Student: The target is a transposon-transfer assisting family protein from Anaerotruncus rubiinfantis, with the sequence: MNPFTTEEMALLCLYDTSSRANLLNDLYTVRPYIDDPEMLVLSKSAASKLIHMSKEDFDRIVFKSPLPQESGADGC

The starting nanobody is: EVQLVESGGGLVQAGGSLRLSCVASGIIISEHDLAWYRQPPGNERDWVATIHDGVPYYADSVKGRFTVSRDNAKNTLYLQMNSLEPEDTATYYCWDFDEKIWGQGTLVTVSS

Computed backbone of the complex, before any changes:
């Protein structure tokens, strides 16, 4: 099933979720610039889950923003 | 107190190889998540490779050509760069995710 919390899913949906590699690339590219400690904890947690999961498990995840929205950066 | 010092950069011909070193002090490298980033001239700093719990992972642009590794006895993170292309020209930085500190960078120039 989905190993990510609601907050982690919201974070991941800001990025390219088309593959594990692309998502990790986006997460690691932005991580040094995250100033918010709570966002940094979410980013570290999500990246750790991604780096430890198989490609098959990743491909089974449905990335869906938990927030309804008409505008904004919805990468899902 | 915590310091990362990169070295090994220089000028190399396309198709060539170079090995970068990042010597750490003030930390035990095996206990930290570390990464290499690079900043091409006039561009943003991009992720290159990470070693996390001993597992290496790479950006797609370098996969198969670059290898990240570490030597715990020397407290050093390495980046072996093979089959270099002009697009690999950048200043390469070592980053510690736990300490949130950059090294000073080492310039790699790949000429055609």
């Amino acid at each position: 099933m989905n190993p990510f919390t609601t907050e982690e899913m919201a974070l991941l949906c800001l990025y390219d979720t088309s593959s594990r590699a692309n998502l990790l690339n986006d997460l690691y590219t932005v991580r040094p610039y995250i100033d918010d400690p709570e966002m940094l904890v979410l980013s570290k947690s999500a990246a750790s889950k991604l780096i430890h999961m198989s490609k098959e498990d990743f491909d089974r995840i449905v990335f869906k923003s938990p927030l309804p929205q008409e505008s904004g950066a919805d990468g899902c | 107190e915590v310091q990362l010092v990169e070295s090994g950069g220089g000028l190399v011909q396309a198709g060539g190889s170079l090995r970068l070193s990042c010597v750490a002090s003030g930390i035990i490298i095996s206990e930290h998540d570390l990464a290499w980033y690079r900043q091409p001239p006039g561009n943003e700093r991009d992720w290159v490779a990470t070693i996390h719990d001993g597992v290496p992972y790479y950006a797609d642009s370098v996969k198969g050509r670059f290898t990240v590794s570490r030597d715990n006895a020397k407290n050093t993170l390495y980046l072996q760069m093979n089959s270099l292309e002009p697009e690999d020209t950048a200043t390469y930085y070592c980053w510690d995710f736990d300490e949130k500190i950059w090294g000073q960078g080492t310039l790699v120039t790949v000429s055609s």

Tutor: All structures and binding effects here are computed, and it would take experiments to confirm them.

Student: What happens with Thr50→Asn and Asp53→Ser, both in the binder's CDR2?

Tutor: Predicted binding is essentially unchanged. Neither the start nor this variant has a reliable placement on the target, so there are no contacts by which to judge these small polar side chains. The start remains the working design.

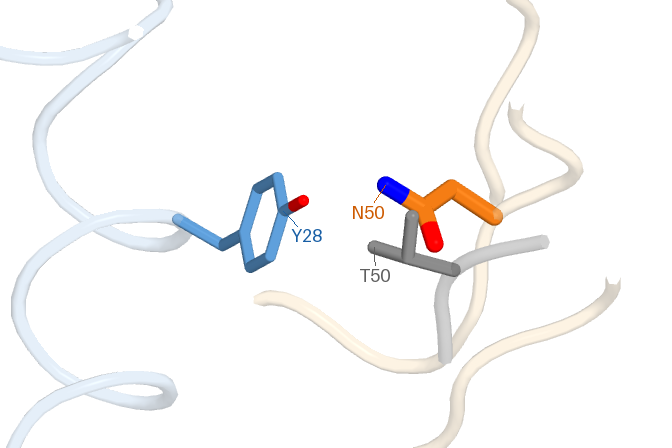
Binder Thr50→Asn beside target Tyr28, with the old side chain in gray, the new one in orange and the target in blue. Throughout, dashed lines are the polar contacts of just the one model drawn; the text follows the consensus of the predictions, so the two can differ.

Student: How about Asp33→Glu in CDR1 with Tyr57→Trp in CDR2?

Tutor: The modelled interface improves greatly, and this becomes the working design. The binder now takes a definite position: Glu33 forms a salt bridge with target Arg31, and Trp57 lies against target Arg20, Leu24 and Ile51. A longer acid and a broader ring may each reach the target better, but their contributions cannot be separated.

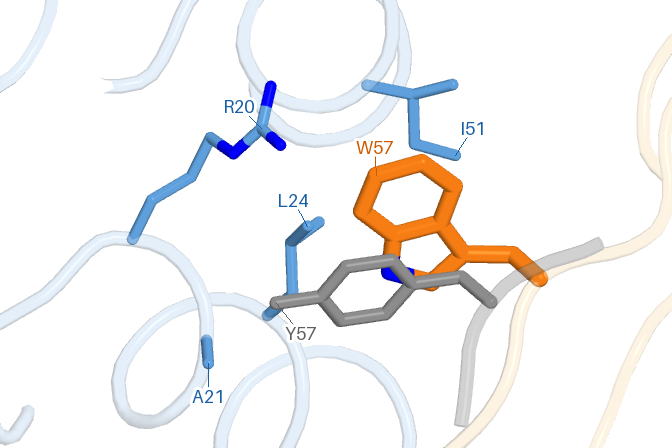
Binder Tyr57→Trp with target Arg20, Ala21, Leu24 and Ile51.

Student: What do His52→Arg in CDR2 and Lys100→Gly in CDR3 do?

Tutor: That variant ranks far lower and is dropped. Binder His52 rests against target Ser48 and Ile51, and Lys100 grazes target Leu40; with both replaced, the binder's position becomes uncertain. Arginine might be repelled by the target's basic residues, and glycine might loosen CDR3.

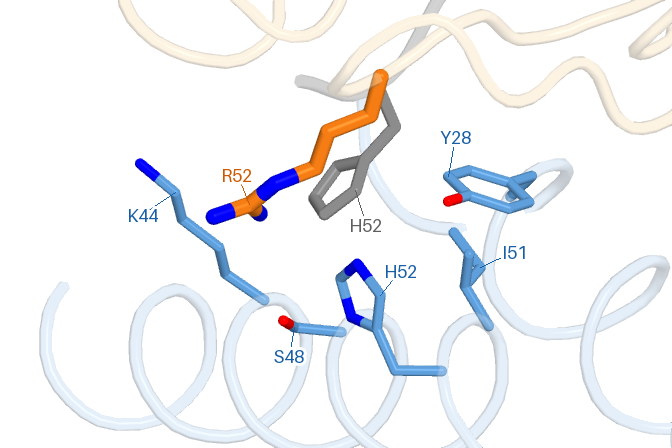
Binder His52→Arg with target Tyr28, Lys44, Ser48, Ile51 and His52.

Student: And Glu33→Lys, together with Ala59→Gly in CDR2?

Tutor: Predicted affinity decreases sharply, so neither is kept. No dependable binding geometry remains. Lysine puts a positive charge where Glu33 pairs with target Arg31, plausibly turning attraction into repulsion. Binder Ala59 only brushes target Asn25, though glycine's flexibility could also matter.

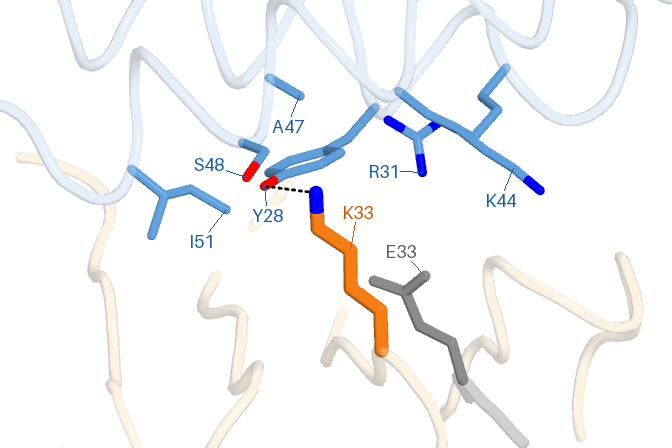
Binder Glu33→Lys among target residues including Tyr28, Arg31 and Lys44.

Student: Suppose the binder takes neutral residues, Glu33→Gly and Asp53→Asn?

Tutor: The pair is predicted to be very harmful, and the working design stands. The variant has no clear docking site. Glycine cannot bridge to target Arg31, while asparagine removes a charge in marginal contact with target His52. Losing both acids probably weakens attraction to this surface.

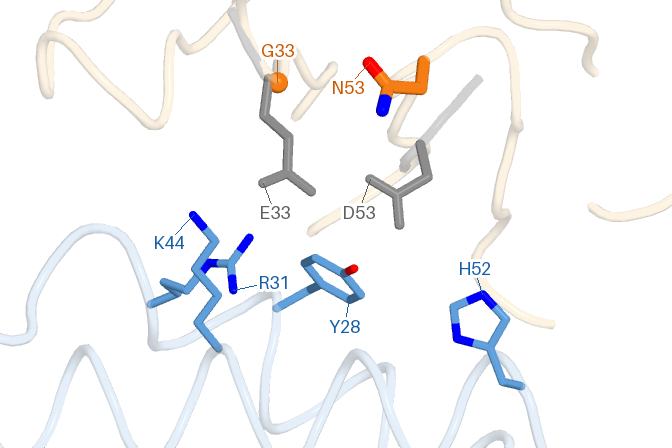
Binder Glu33→Gly and Asp53→Asn, laid onto the working design's pose, with target Tyr28, Arg31, Lys44 and His52.

Student: What about shortening side chains with Glu33→Asp, Thr50→Ser and Asp53→Gly?

Tutor: Predicted binding is much reduced, so these are discarded. The binder no longer settles convincingly. Asp33 keeps its charge but may fall short of target Arg31, and serine lacks the methyl group of Thr50, which sits against target Tyr28. Gly53 also removes an acid, so the cause is unresolved.

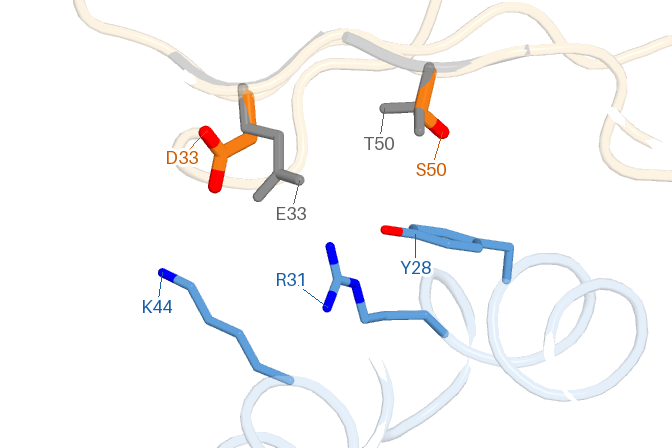
Binder Glu33→Asp and Thr50→Ser, overlaid on the working design's pose, with target Tyr28, Arg31 and Lys44.

Student: How do Glu33→Arg, Asp53→Thr and, in CDR3, Trp95→Phe fare?

Tutor: The variant ranks far below the working design, which stays. Its orientation on the target is undetermined. Arginine would confront target Arg31 with a like charge, and phenylalanine offers less ring surface than Trp95 for covering target Pro32. Either could hurt, as could losing the acid at binder position 53.

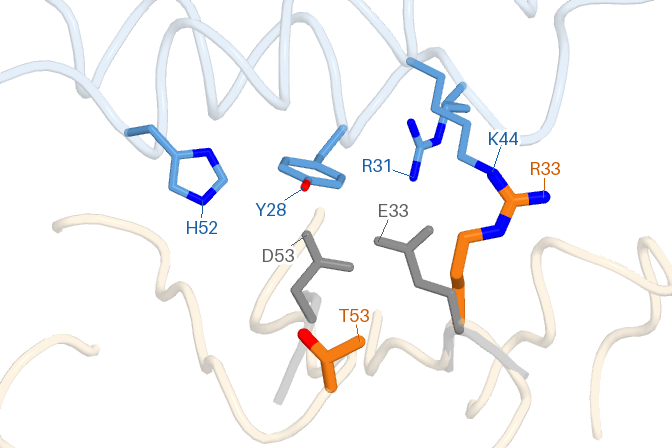
Binder Glu33→Arg and Asp53→Thr, placed on the working design's pose, with target Tyr28, Arg31, Lys44 and His52.

Student: What if CDR2 takes Thr50→Val, Asp53→Gly and Ala59→Pro?

Tutor: The modelled interface deteriorates badly, and none carries forward. No trustworthy complex emerges. Valine resembles threonine in shape but removes the hydroxyl from a residue lying against target Tyr28. Glycine frees the backbone and proline restricts it, so the loop may also change shape.

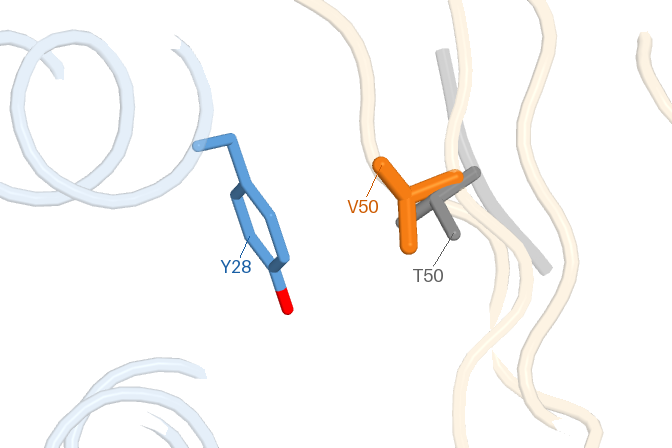
Binder Thr50→Val next to target Tyr28.

Student: What comes of His52→Tyr in CDR2 and Phe97→Tyr in CDR3?

Tutor: Predicted binding is reduced, so the working design is retained. Binder Tyr52 meets target Ser48 and Ile51 just as histidine does, and Tyr97 keeps phenylalanine's contacts with target Tyr28 and Arg31. Since the partners are the same, the contacts do not explain the drop.

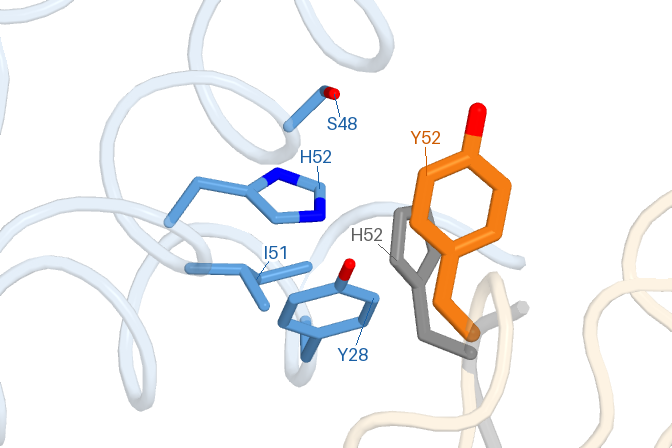
Binder His52→Tyr with target Tyr28, Ser48, Ile51 and His52.

Student: And Glu33→Asp, His52→Glu and Lys100→Arg, across the binder's three CDRs?

Tutor: Predicted affinity increases, making this the working design. Binder Glu52 trades histidine's packing for a hydrogen bond to target Tyr28 and salt bridges with target Arg31 and Lys44. Binder residue 33 switches its salt bridge from Arg31 to Lys44. Where lysine only skims target Leu40, Arg100 lies against it and hydrogen-bonds to the target backbone at Pro32 and Ile34, which suits arginine's broad array of donors.

Asp33 also appears in a variant that ranks far lower. It may be tolerated here because Glu52 takes over the pairing with target Arg31, although no change is isolated.

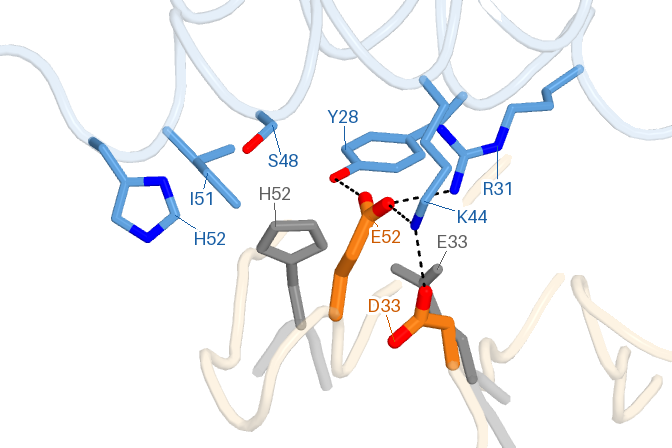
Binder His52→Glu and Glu33→Asp among target residues including Tyr28, Arg31 and Lys44.

Student: What follows from Thr50→Leu, Trp57→Thr and Arg100→Phe in the binder?

Tutor: Together they are predicted to be very harmful and are left behind. The binder loses its defined position. Phenylalanine cannot donate arginine's hydrogen bonds, threonine offers much less surface than tryptophan to target Leu24 and Ile51, and leucine may crowd target Tyr28.

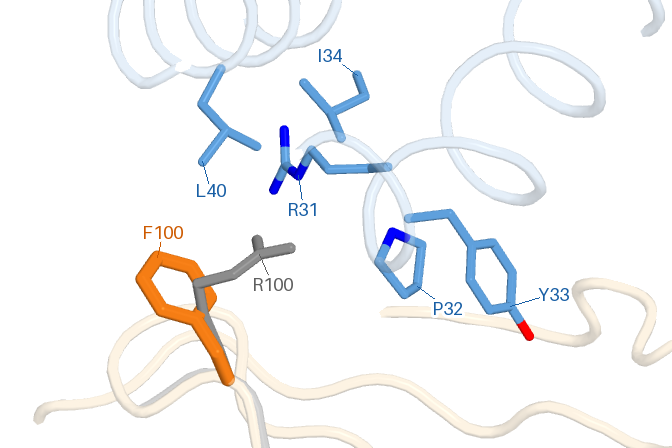
Binder Arg100→Phe, laid onto the working design's pose, with target Arg31, Pro32, Tyr33, Ile34 and Leu40.

Student: How about Asp53→Glu and Trp57→Ile in CDR2?

Tutor: This variant ranks far higher and becomes the working design. Asp53 hardly reaches target Ser48 and His52, whereas Glu53, one methylene longer, hydrogen-bonds to the serine and rests against the histidine. Ile57 gives up tryptophan's contacts with target Arg20 and Leu24 but keeps target Ile51, which binder Val55 now meets too. Binder Arg100 gains a hydrogen bond to the backbone of target Arg31. The longer acid and more compact hydrophobe may together let the loop fit more closely.

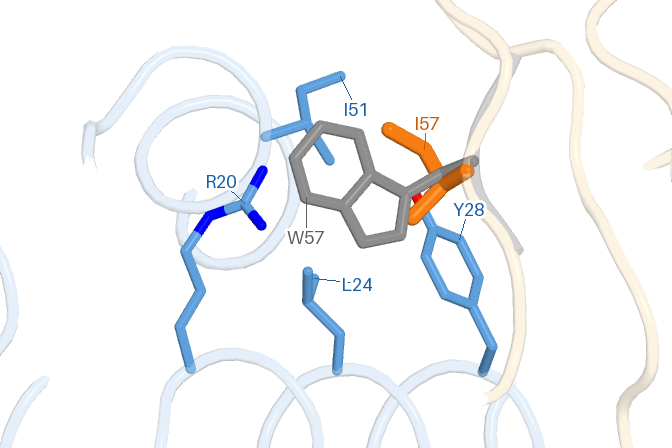
Binder Trp57→Ile with target Arg20, Leu24, Tyr28 and Ile51.

Student: What is the effect of Glu52→Tyr with Arg100→Val?

Tutor: Predicted affinity decreases steeply, so the binder keeps Glu52 and Arg100. The variant cannot be placed with any certainty. Tyrosine lacks the charge for the salt bridge to target Arg31, and valine's short, nonpolar side chain cannot hydrogen-bond to the target backbone. Both loops probably lose an anchor.

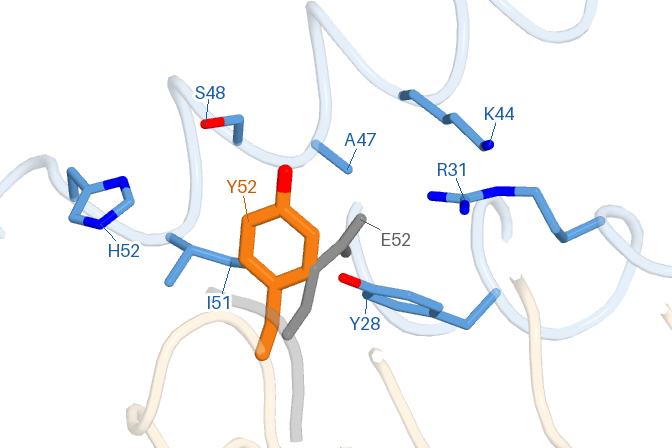
Binder Glu52→Tyr among target residues including Tyr28, Arg31 and Ile51.

Student: And Phe97→Ile with Arg100→Asn, both in CDR3?

Tutor: The modelled interface deteriorates greatly, and neither is adopted. Ile97 still meets target Tyr28 and Arg31, but Asn100 merely rests on target Pro32, without arginine's backbone hydrogen bonds or its contact with target Leu40. Binder Trp47 also parts from target Thr29, and binder Val55 from target Ile51. Asparagine seems too short for the role, though losing the ring at 97 may contribute.

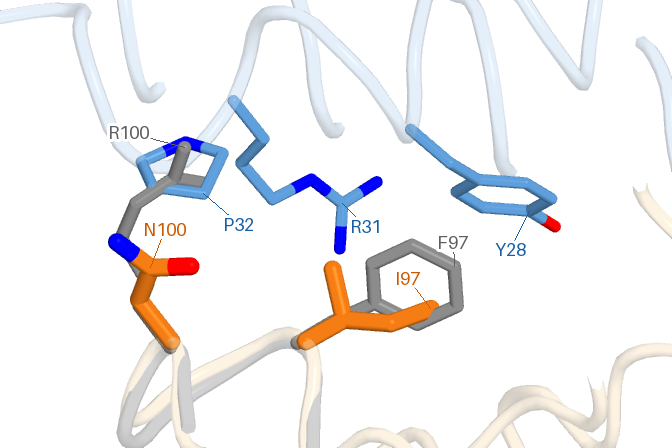
Binder Arg100→Asn and Phe97→Ile, with the old binder laid onto the new pose, beside target Tyr28, Arg31 and Pro32.

Student: What about Glu53→Thr and Arg100→Tyr?

Tutor: Predicted binding is greatly reduced, leaving the working design in place. Thr53 has no lasting target contact, and Tyr100 only grazes target Pro32, Ile34 and Leu40, so the lost hydrogen bonds are a likely cause. Elsewhere, binder Trp47 gains a backbone hydrogen bond with target Thr29, and binder Asp60 meets target Ala21. However, binder Val55 leaves target Ile51, and binder Lys63 approaches the like charge of target Arg20.

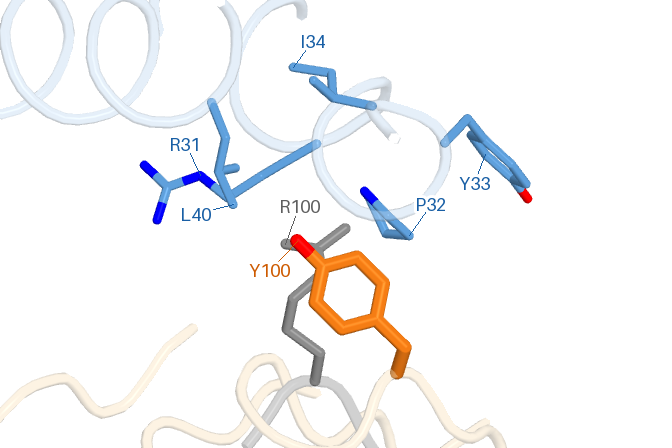
Binder Arg100→Tyr with target Arg31, Pro32, Tyr33, Ile34 and Leu40.

Student: How does the binder respond to Thr50→Ile, Glu52→Val and, in CDR3, Asp98→Trp?

Tutor: It ranks far lower, so the changes are set aside. Its binding mode is no longer clear. Valine cannot reproduce Glu52's polar bonds to target Tyr28 and Arg31, isoleucine adds bulk beside that tyrosine, and tryptophan replaces an acid lightly touching target Lys44. Hydrophobic residues seem poor substitutes on this charged patch.

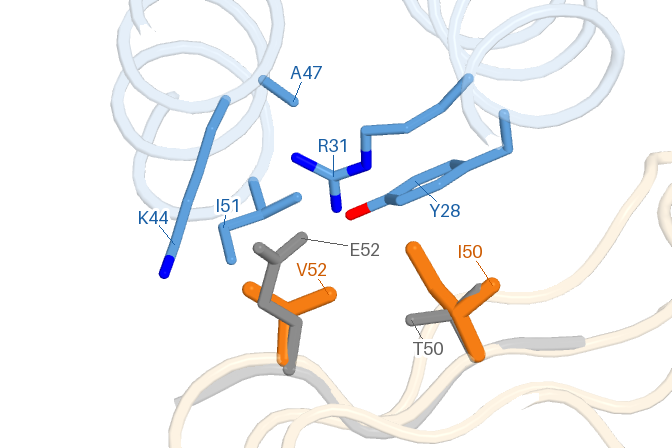
Binder Glu52→Val and Thr50→Ile, overlaid on the working design's pose, with target Tyr28, Arg31, Lys44, Ala47 and Ile51.

Student: What do Glu53→Arg and Ala59→Met do in CDR2?

Tutor: They are predicted to be very harmful and are not kept. Arg53 finds no stable partner in place of target Ser48 and His52, while Met59, like alanine, only brushes target Asn25. Binder Glu52 and Arg100 lose their bonds to target Arg31, and Val55 loses target Ile51. New contacts from binder Tyr37 and Trp47 to target Thr29, and a salt bridge from Arg100 to target Asp35, apparently fail to compensate.

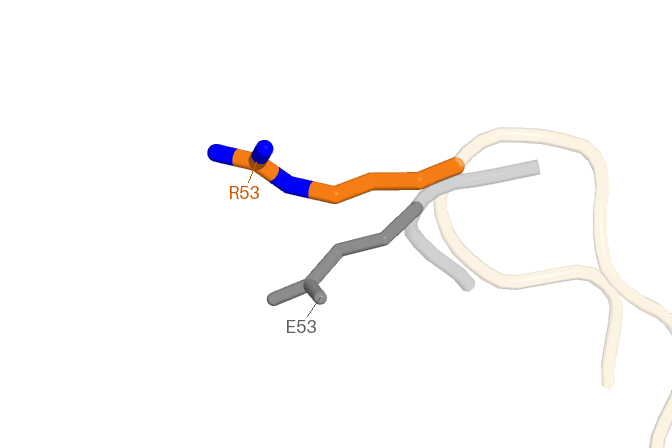
Binder Glu53→Arg, with the old binder laid onto the new pose.

Student: Which design is best overall?

Tutor: The working design, which ranks far above the start and has a confidently modelled interface. It carries His52→Glu, Asp53→Glu, Tyr57→Ile and Lys100→Arg, with position 33 back at aspartate: EVQLVESGGGLVQAGGSLRLSCVASGIIISEHDLAWYRQPPGNERDWVATIEEGVPIYADSVKGRFTVSRDNAKNTLYLQMNSLEPEDTATYYCWDFDERIWGQGTLVTVSS

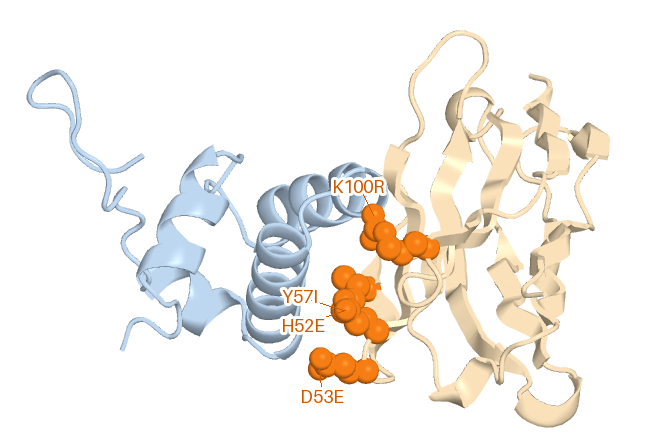
The final complex, with the target pale blue, the binder pale orange and side chains that differ from the start as orange spheres.

Student: So what does this target want from a binder?

Tutor: The predictions favor long acids in CDR2: Glu52 for target Tyr28 and Arg31, and Glu53 for target Ser48 and His52. Beside them, the compact hydrophobes Val55 and Ile57 cover target Ile51. In CDR3 they favor Arg100, with the reach and donors to engage the target backbone at Arg31, Pro32 and Ile34.

A largely aromatic surface supports these contacts. Binder Tyr37, Trp47, Phe97 and the small Thr50 surround target Tyr28, while binder Tyr37, Trp95 and Trp102 meet target Pro32.

The predictions argue against positive charge at binder positions 33, 52 and 53, removing those acids, or replacing Thr50 or Arg100. Because every variant combines changes, these preferences are firmer as a set than at any single position.